The target was a thioredoxin family protein from Geodermatophilaceae.

Target sequence: MSAVSLSERDFAATVAGDGIVLVDFRAPWCGPSRRFGPVLEAAARRHPDVRLAAVDIEAERDLARAVGVRAVPTLLVYRDGVLVFAEPGALAADSLDLLIATIRDLDMRAVREQYPAG

Starting minibinder sequence: EEVYKADDGSKLTIREEGDRAIITIEYKDENGKIKKTIVDIPKKNYDERQIRLIERIMIYVFKTVIKGLEIDGKPNPKEFPGFKFKIVVKQ

All structures and effects described here were predicted computationally and assessed at the binding interface, rather than measured.

The Q50R + I54L variant, set against the starting design, was predicted to be a much weaker binder. Gln50 and Ile54, a turn apart on the binder's first helix, had both rested against Leu98 on a target helix. A longer, charged side chain and a differently branched one may have disturbed that fit, but the variant could not be placed reliably on the target. The starting sequence remained the working design.

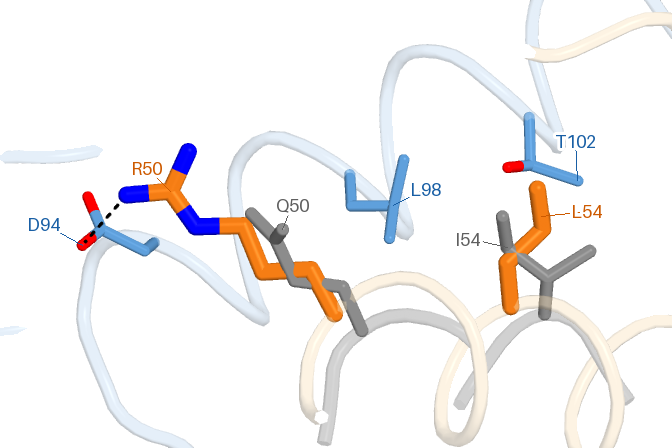
Q50R and I54L near target Asp94, Leu98 and Thr102, with old side chains in gray, new ones in orange and target residues in blue. Throughout, dashed lines are the polar contacts of just the one model drawn; the text goes by what most predictions agree on, which may be fewer bonds.

Variant V65Y + K84N gave a large predicted loss of affinity and was discarded. Binder Val65, on the same helix, had lain against target Val84 and Val111, whereas loop residue Lys84 had made no consistent contact. Tyrosine may have been too bulky for the space beside the two valines, although no dependable complex emerged to test this.

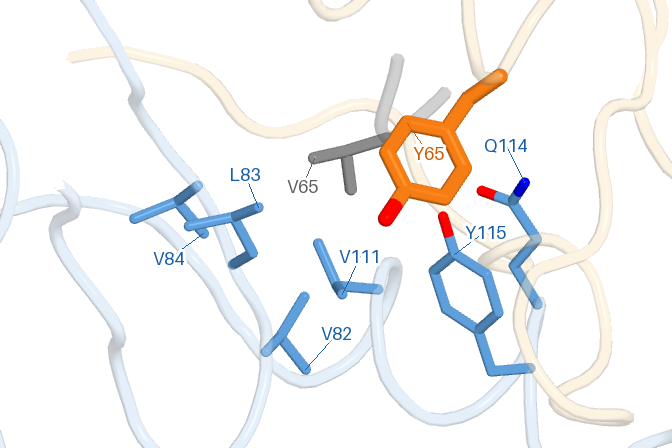
V65Y, laid onto the earlier design's pose, near target Val84, Val111, Gln114 and Tyr115.

In comparison to the working design, the binder carrying L53M + T64I showed a steep fall in predicted affinity. Helical Leu53 had met target Ser95 and Leu98, while Thr64 had no regular partner. Flexible methionine may have filled the leucine's place less well, but the binding mode became uncertain and the two effects could not be separated. Neither substitution was retained.

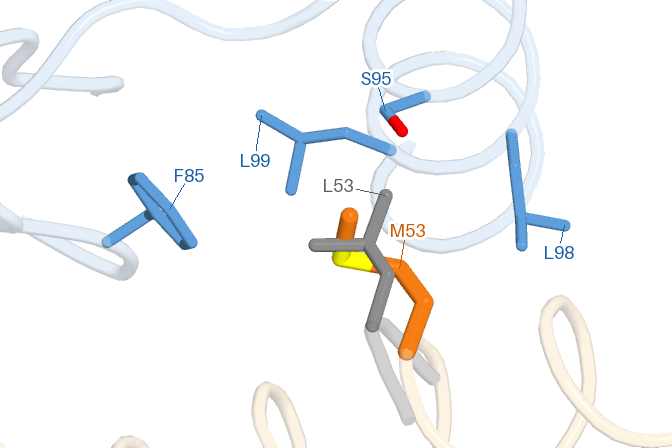
L53M near target Phe85, Ser95, Leu98 and Leu99.

In the model, R49S + I87K appeared to leave the binder no better or worse at binding. Helical Arg49 had formed a salt bridge with target Asp94 and a hydrogen bond to Ser95, and the short serine kept neither. Binder loop position 87 stayed free of the target. The binder settled somewhat differently, and the arginine's polar contacts seemed dispensable, perhaps because water competes for such interactions. The working design was unchanged.

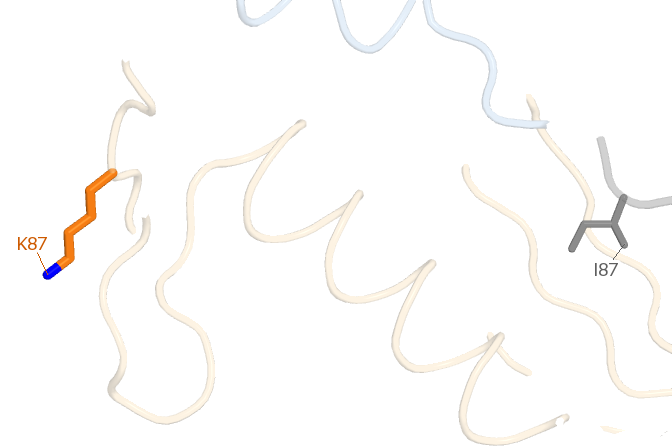
I87K, with the old binder laid onto the new pose and no target residue close enough to be drawn.

The I57L + V61M variant was predicted to bind far more weakly than the working design and was set aside. On the binder helix, Ile57 had sat among target Phe85, Leu99 and Thr102, and Val61 against Leu106. Both replacements were hydrophobic, so shape may have mattered more than polarity here. Without a credible bound arrangement, the loss could not be assigned to either.

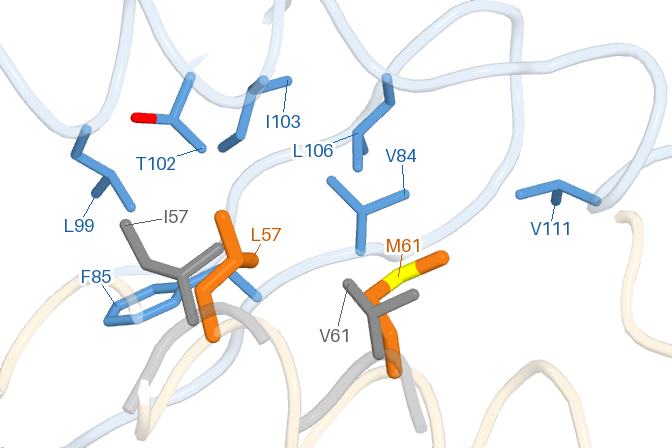
I57L and V61M near target Phe85, Leu99, Thr102 and Leu106.

Variant L53N + Y60Q brought a large drop in predicted affinity and was not kept. Binder Leu53 had adjoined target Ser95 and Leu98, and helical Tyr60 had covered the target strand at Val84, Phe85 and Ala86. Exchanging both for polar amides probably removed nonpolar surface that the interface needed, though the variant's position on the target was unresolved.

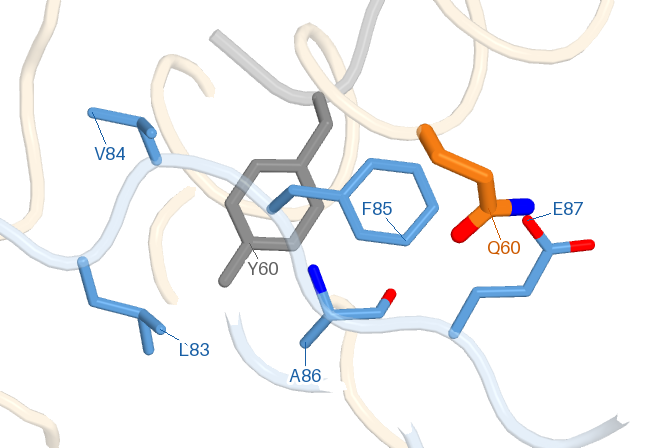
Y60Q beside the target strand from Leu83 to Glu87.

Relative to the working design, the binder carrying Y60K + V65I showed a severe loss of computed affinity and was rejected. Lysine put a flexible, charged chain where the aromatic ring had covered the target strand, while isoleucine added just a methylene group beside target Val84 and Val111. Loss of the ring seemed the likelier cause, but no trustworthy complex was obtained.

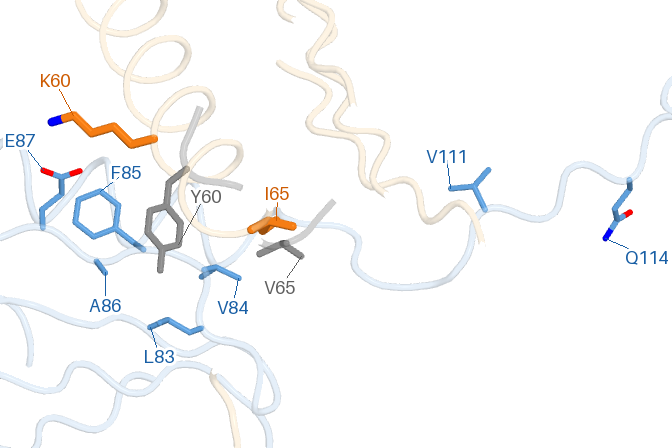
Y60K and V65I near target Val84, Phe85, Ala86 and Val111.

In the model, R56Y + V65E appeared to leave the binder much worse at binding. Tyrosine could not reproduce the salt bridge from helical Arg56 to target Glu87, and glutamate introduced a charge where Val65 had faced target Val84 and Val111. Either change could have been costly, and the bound arrangement was too uncertain to distinguish them. Both were dropped.

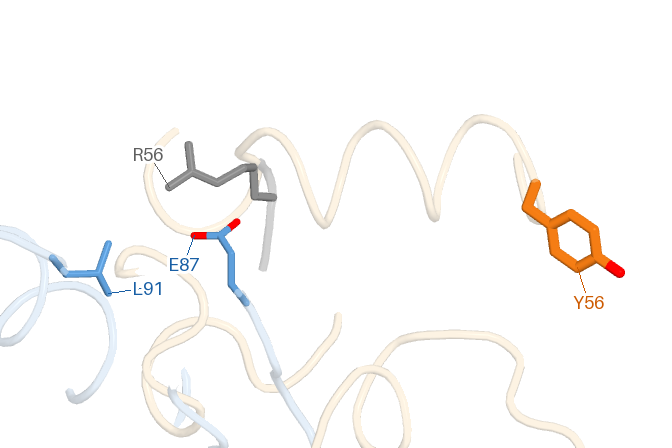
R56Y, laid onto the earlier design's pose, near target Glu87 and Leu91.

The P81V + I87L variant, set against the working design, was predicted to be an equivalent binder and was not adopted. Loop residue Pro81 had only grazed target Glu113. After a change in the binder's placement, neither Val81 nor Leu87 held a lasting contact, consistent with these positions contributing little.

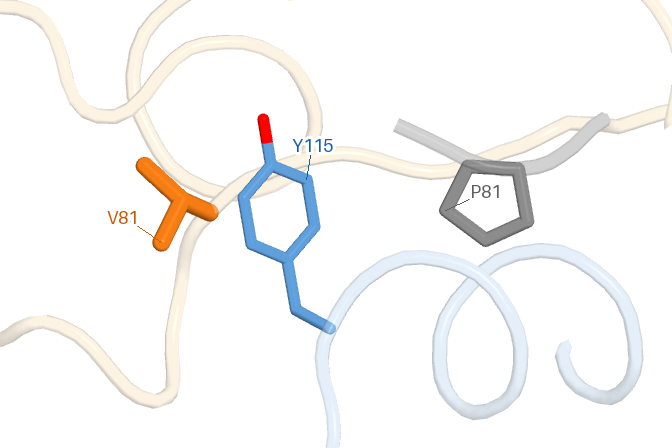
P81V near target Tyr115, with the old binder laid onto the new pose.

Variant Y60F + G68N gave a predicted gain in affinity. Binder Phe60 preserved the tyrosine's contacts with target Val84, Phe85 and Ala86 and, as the binder repositioned, also reached Leu83. Loop position 68 engaged the target neither before nor after. Together with the glutamine and lysine variants, this suggested that the strand favored an aromatic ring and had no need of the hydroxyl, although Y60F was not tested alone. This variant became the working design.

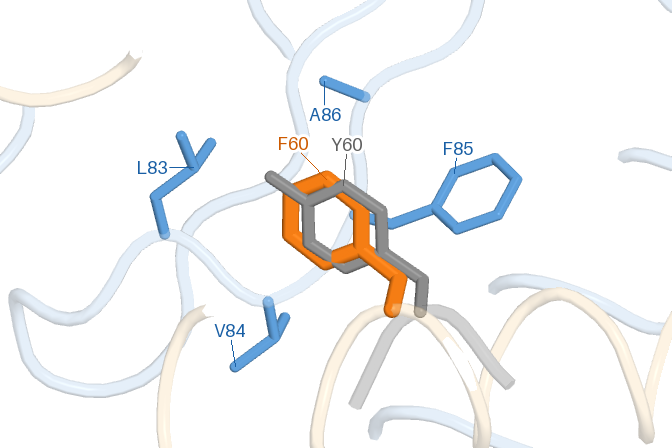
Y60F against target Leu83, Val84, Phe85 and Ala86.

In comparison to the new working design, the binder carrying E30K + V61Y showed higher predicted affinity. Binder Val61 had by then contacted target Val84 and Leu106. In an adjusted binding position, Tyr61 gave up Val84, kept Leu106 and hydrogen-bonded to the backbone of Asp107, so its ring and polar tip plausibly suited this target loop. Binder loop residue Lys30, unlike the original glutamate, brushed target Glu113 and Gln114, and the charge reversal may also have helped. Both were carried forward.

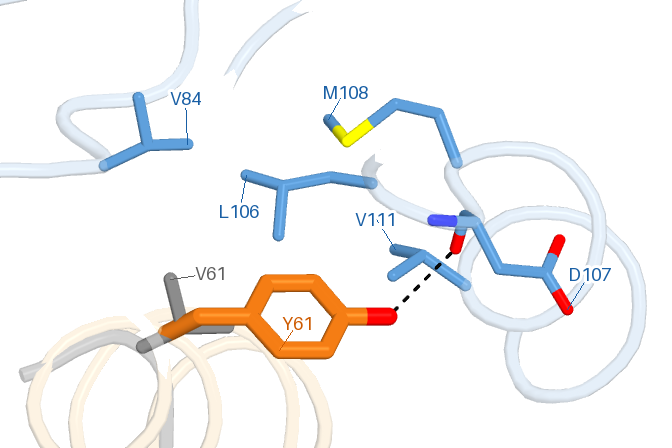
V61Y near target Val84, Leu106, Asp107 and Val111.

In the model, D29L + Q50A appeared to make the binder far poorer at binding. Binder strand position 29 merely traded a marginal contact with target Gln114 for one with Ala110, while Ala50 scarcely reached the Leu98 that glutamine had covered. The binder moved, its Lys35 pairing with target Asp107 and its Leu53 meeting Phe85, while its Ile87 left Leu83. Exposure of Leu98 may have outweighed these additions. The variant was discarded.

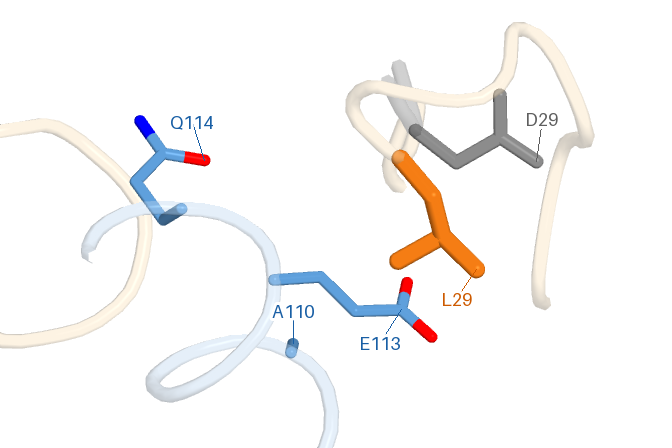
D29L near target Ala110, Glu113 and Gln114.

The M58Y + T64I variant was predicted to be a stronger binder than the working design, and replaced it. Helical Met58 had contacted target Leu106, and the broader tyrosine spanned both Thr102 and Leu106. Binder Thr64 had just skimmed target Leu83, whereas Ile64 made a backbone hydrogen bond to Tyr115. Binder Tyr46 and Tyr61 also gained contacts with target Leu98 and Val111, respectively, although binder Asp47 approached the like-charged Asp94. Wider nonpolar coverage probably helped. T64I had also been in the weak L53M variant, so that loss more likely reflected the methionine or the different background.

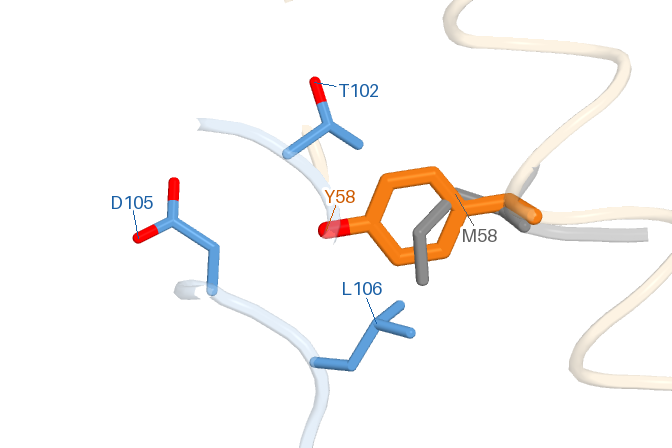
M58Y near target Thr102, Asp105 and Leu106.

Variant I66F + I87K left predicted affinity about level. Binder loop residue Ile66 had lain against target Ala110 and Val111, but phenylalanine made only glancing contact with Ala110. Binder Lys87, replacing a largely disengaged isoleucine, met target Val82 and Tyr115 and hydrogen-bonded to the latter's backbone. As the complex rearranged, binder Val65 exchanged target Val84 for Ala110, and the Asp47 clash of charges with target Asp94 disappeared. Gains and losses may have cancelled, and the working design stood.

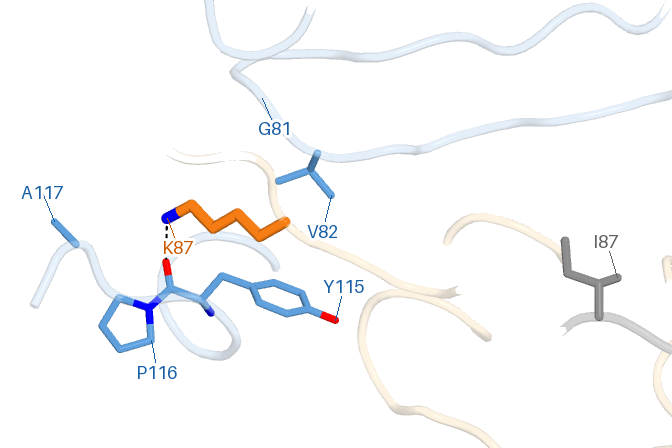
I87K near target Val82, Tyr115 and Pro116, with the old binder laid onto the new pose.

Compared with the working design, the binder carrying I59R + V65I showed a gain in predicted affinity and was carried forward. Helical position 59 had no persistent target contact with either side chain. In a shifted complex, binder Ile65 kept target Val111 and took up Ala110 in place of Val84, while its backbone hydrogen bond moved from Tyr115 to Gln114. Binder Arg56 nestled against target Glu87, and Ile66 lost Ala110. A modestly larger aliphatic residue thus seemed to suit position 65, pointing to lysine as the likelier liability in Y60K + V65I, though Arg59 may have contributed indirectly here.

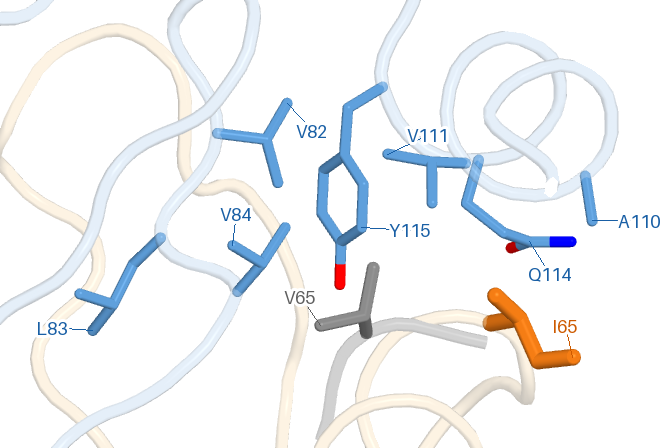
V65I near target Val84, Ala110, Val111, Gln114 and Tyr115.

In the model, R49E + Q50K appeared to leave the binder worse at binding. Binder Arg49 no longer engaged the target at this stage, and glutamate only lightly touched Ser95. Binder Lys50 retained target Leu98 and added close contact and a salt bridge with Asp94, but the binder moved and Ile64 lost its backbone hydrogen bond to target Tyr115. The new ion pair may have come at the expense of the helix's far end. The pair was not kept.

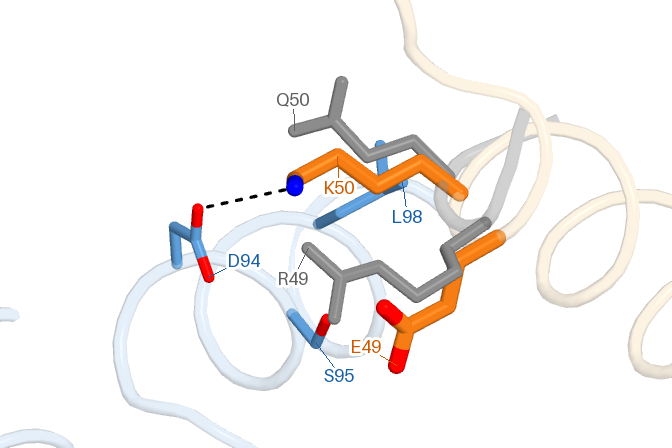
R49E and Q50K near target Asp94, Ser95 and Leu98.

The Q50K + I71V variant, set against the working design, was predicted to be a far weaker binder and was rejected. Binder Lys50 again met target Leu98 and formed a salt bridge with Asp94, while loop position 71 remained out of contact. The binder was again displaced, this time losing the backbone hydrogen bond from Ile65 to target Gln114. The recurrence implicated lysine, although the contacts did not explain why this loss was larger.

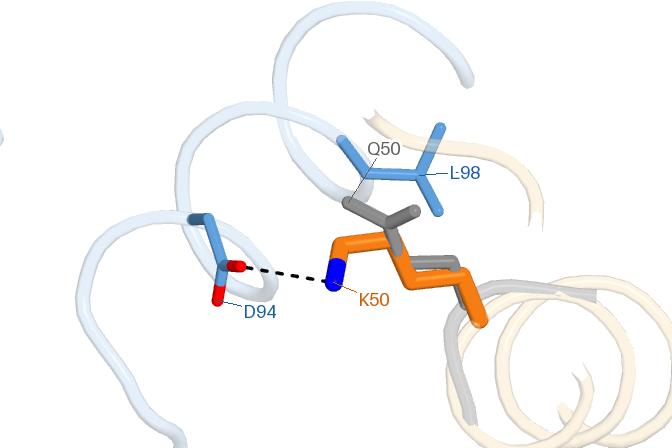
Q50K near target Asp94 and Leu98.

The best design overall carried E30K + M58Y + I59R + Y60F + V61Y + T64I + V65I + G68N. It was predicted to bind far better than the starting design, with a confidently modelled interface.

Final minibinder sequence: EEVYKADDGSKLTIREEGDRAIITIEYKDKNGKIKKTIVDIPKKNYDERQIRLIERIYRFYFKIIIKNLEIDGKPNPKEFPGFKFKIVVKQ

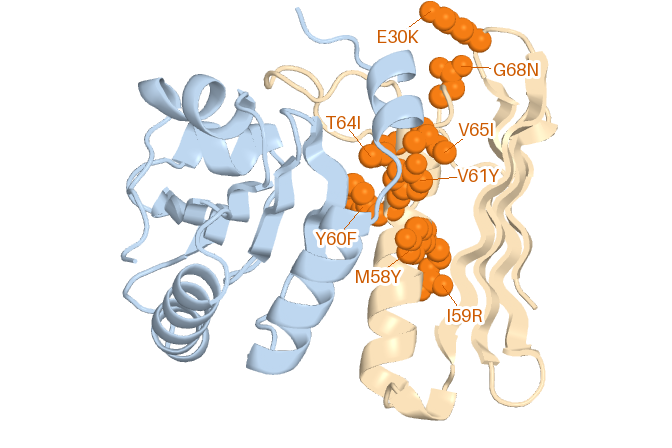
The whole final complex, with the target in pale blue, the binder in pale orange and side chains that differ from the start as orange spheres.

Taken together, the predictions favored a binder helix presenting a largely nonpolar face to the target, although paired substitutions left individual contributions inferred. At one end, binder Tyr46, Gln50, Leu53 and Ile54 surrounded target Leu98. In the middle, branched Ile57 fitted against target Phe85, Leu99 and Thr102, and Arg56 supplied a positive charge for Glu87. Aromatic side chains were favored at binder positions 58, 60 and 61: tyrosine over target Thr102 and Leu106, phenylalanine along Leu83 to Ala86, and tyrosine reaching the Asp107 backbone. At the other end, isoleucines at binder positions 64 and 65 covered target Val111 while hydrogen-bonding through the backbone to Tyr115 and Gln114, respectively.

The predictions disfavored variants with polar or charged replacements for the ring at binder position 60, tyrosine or glutamate at 65, or changes to Leu53, Ile54, Arg56 or Ile57. Glutamine was best left at position 50, since every variant with arginine, alanine or lysine there lost predicted affinity. Salt bridges to target Asp94 brought no evident benefit, and the predictions instead favored well-fitted nonpolar coverage with backbone hydrogen bonds at its edge.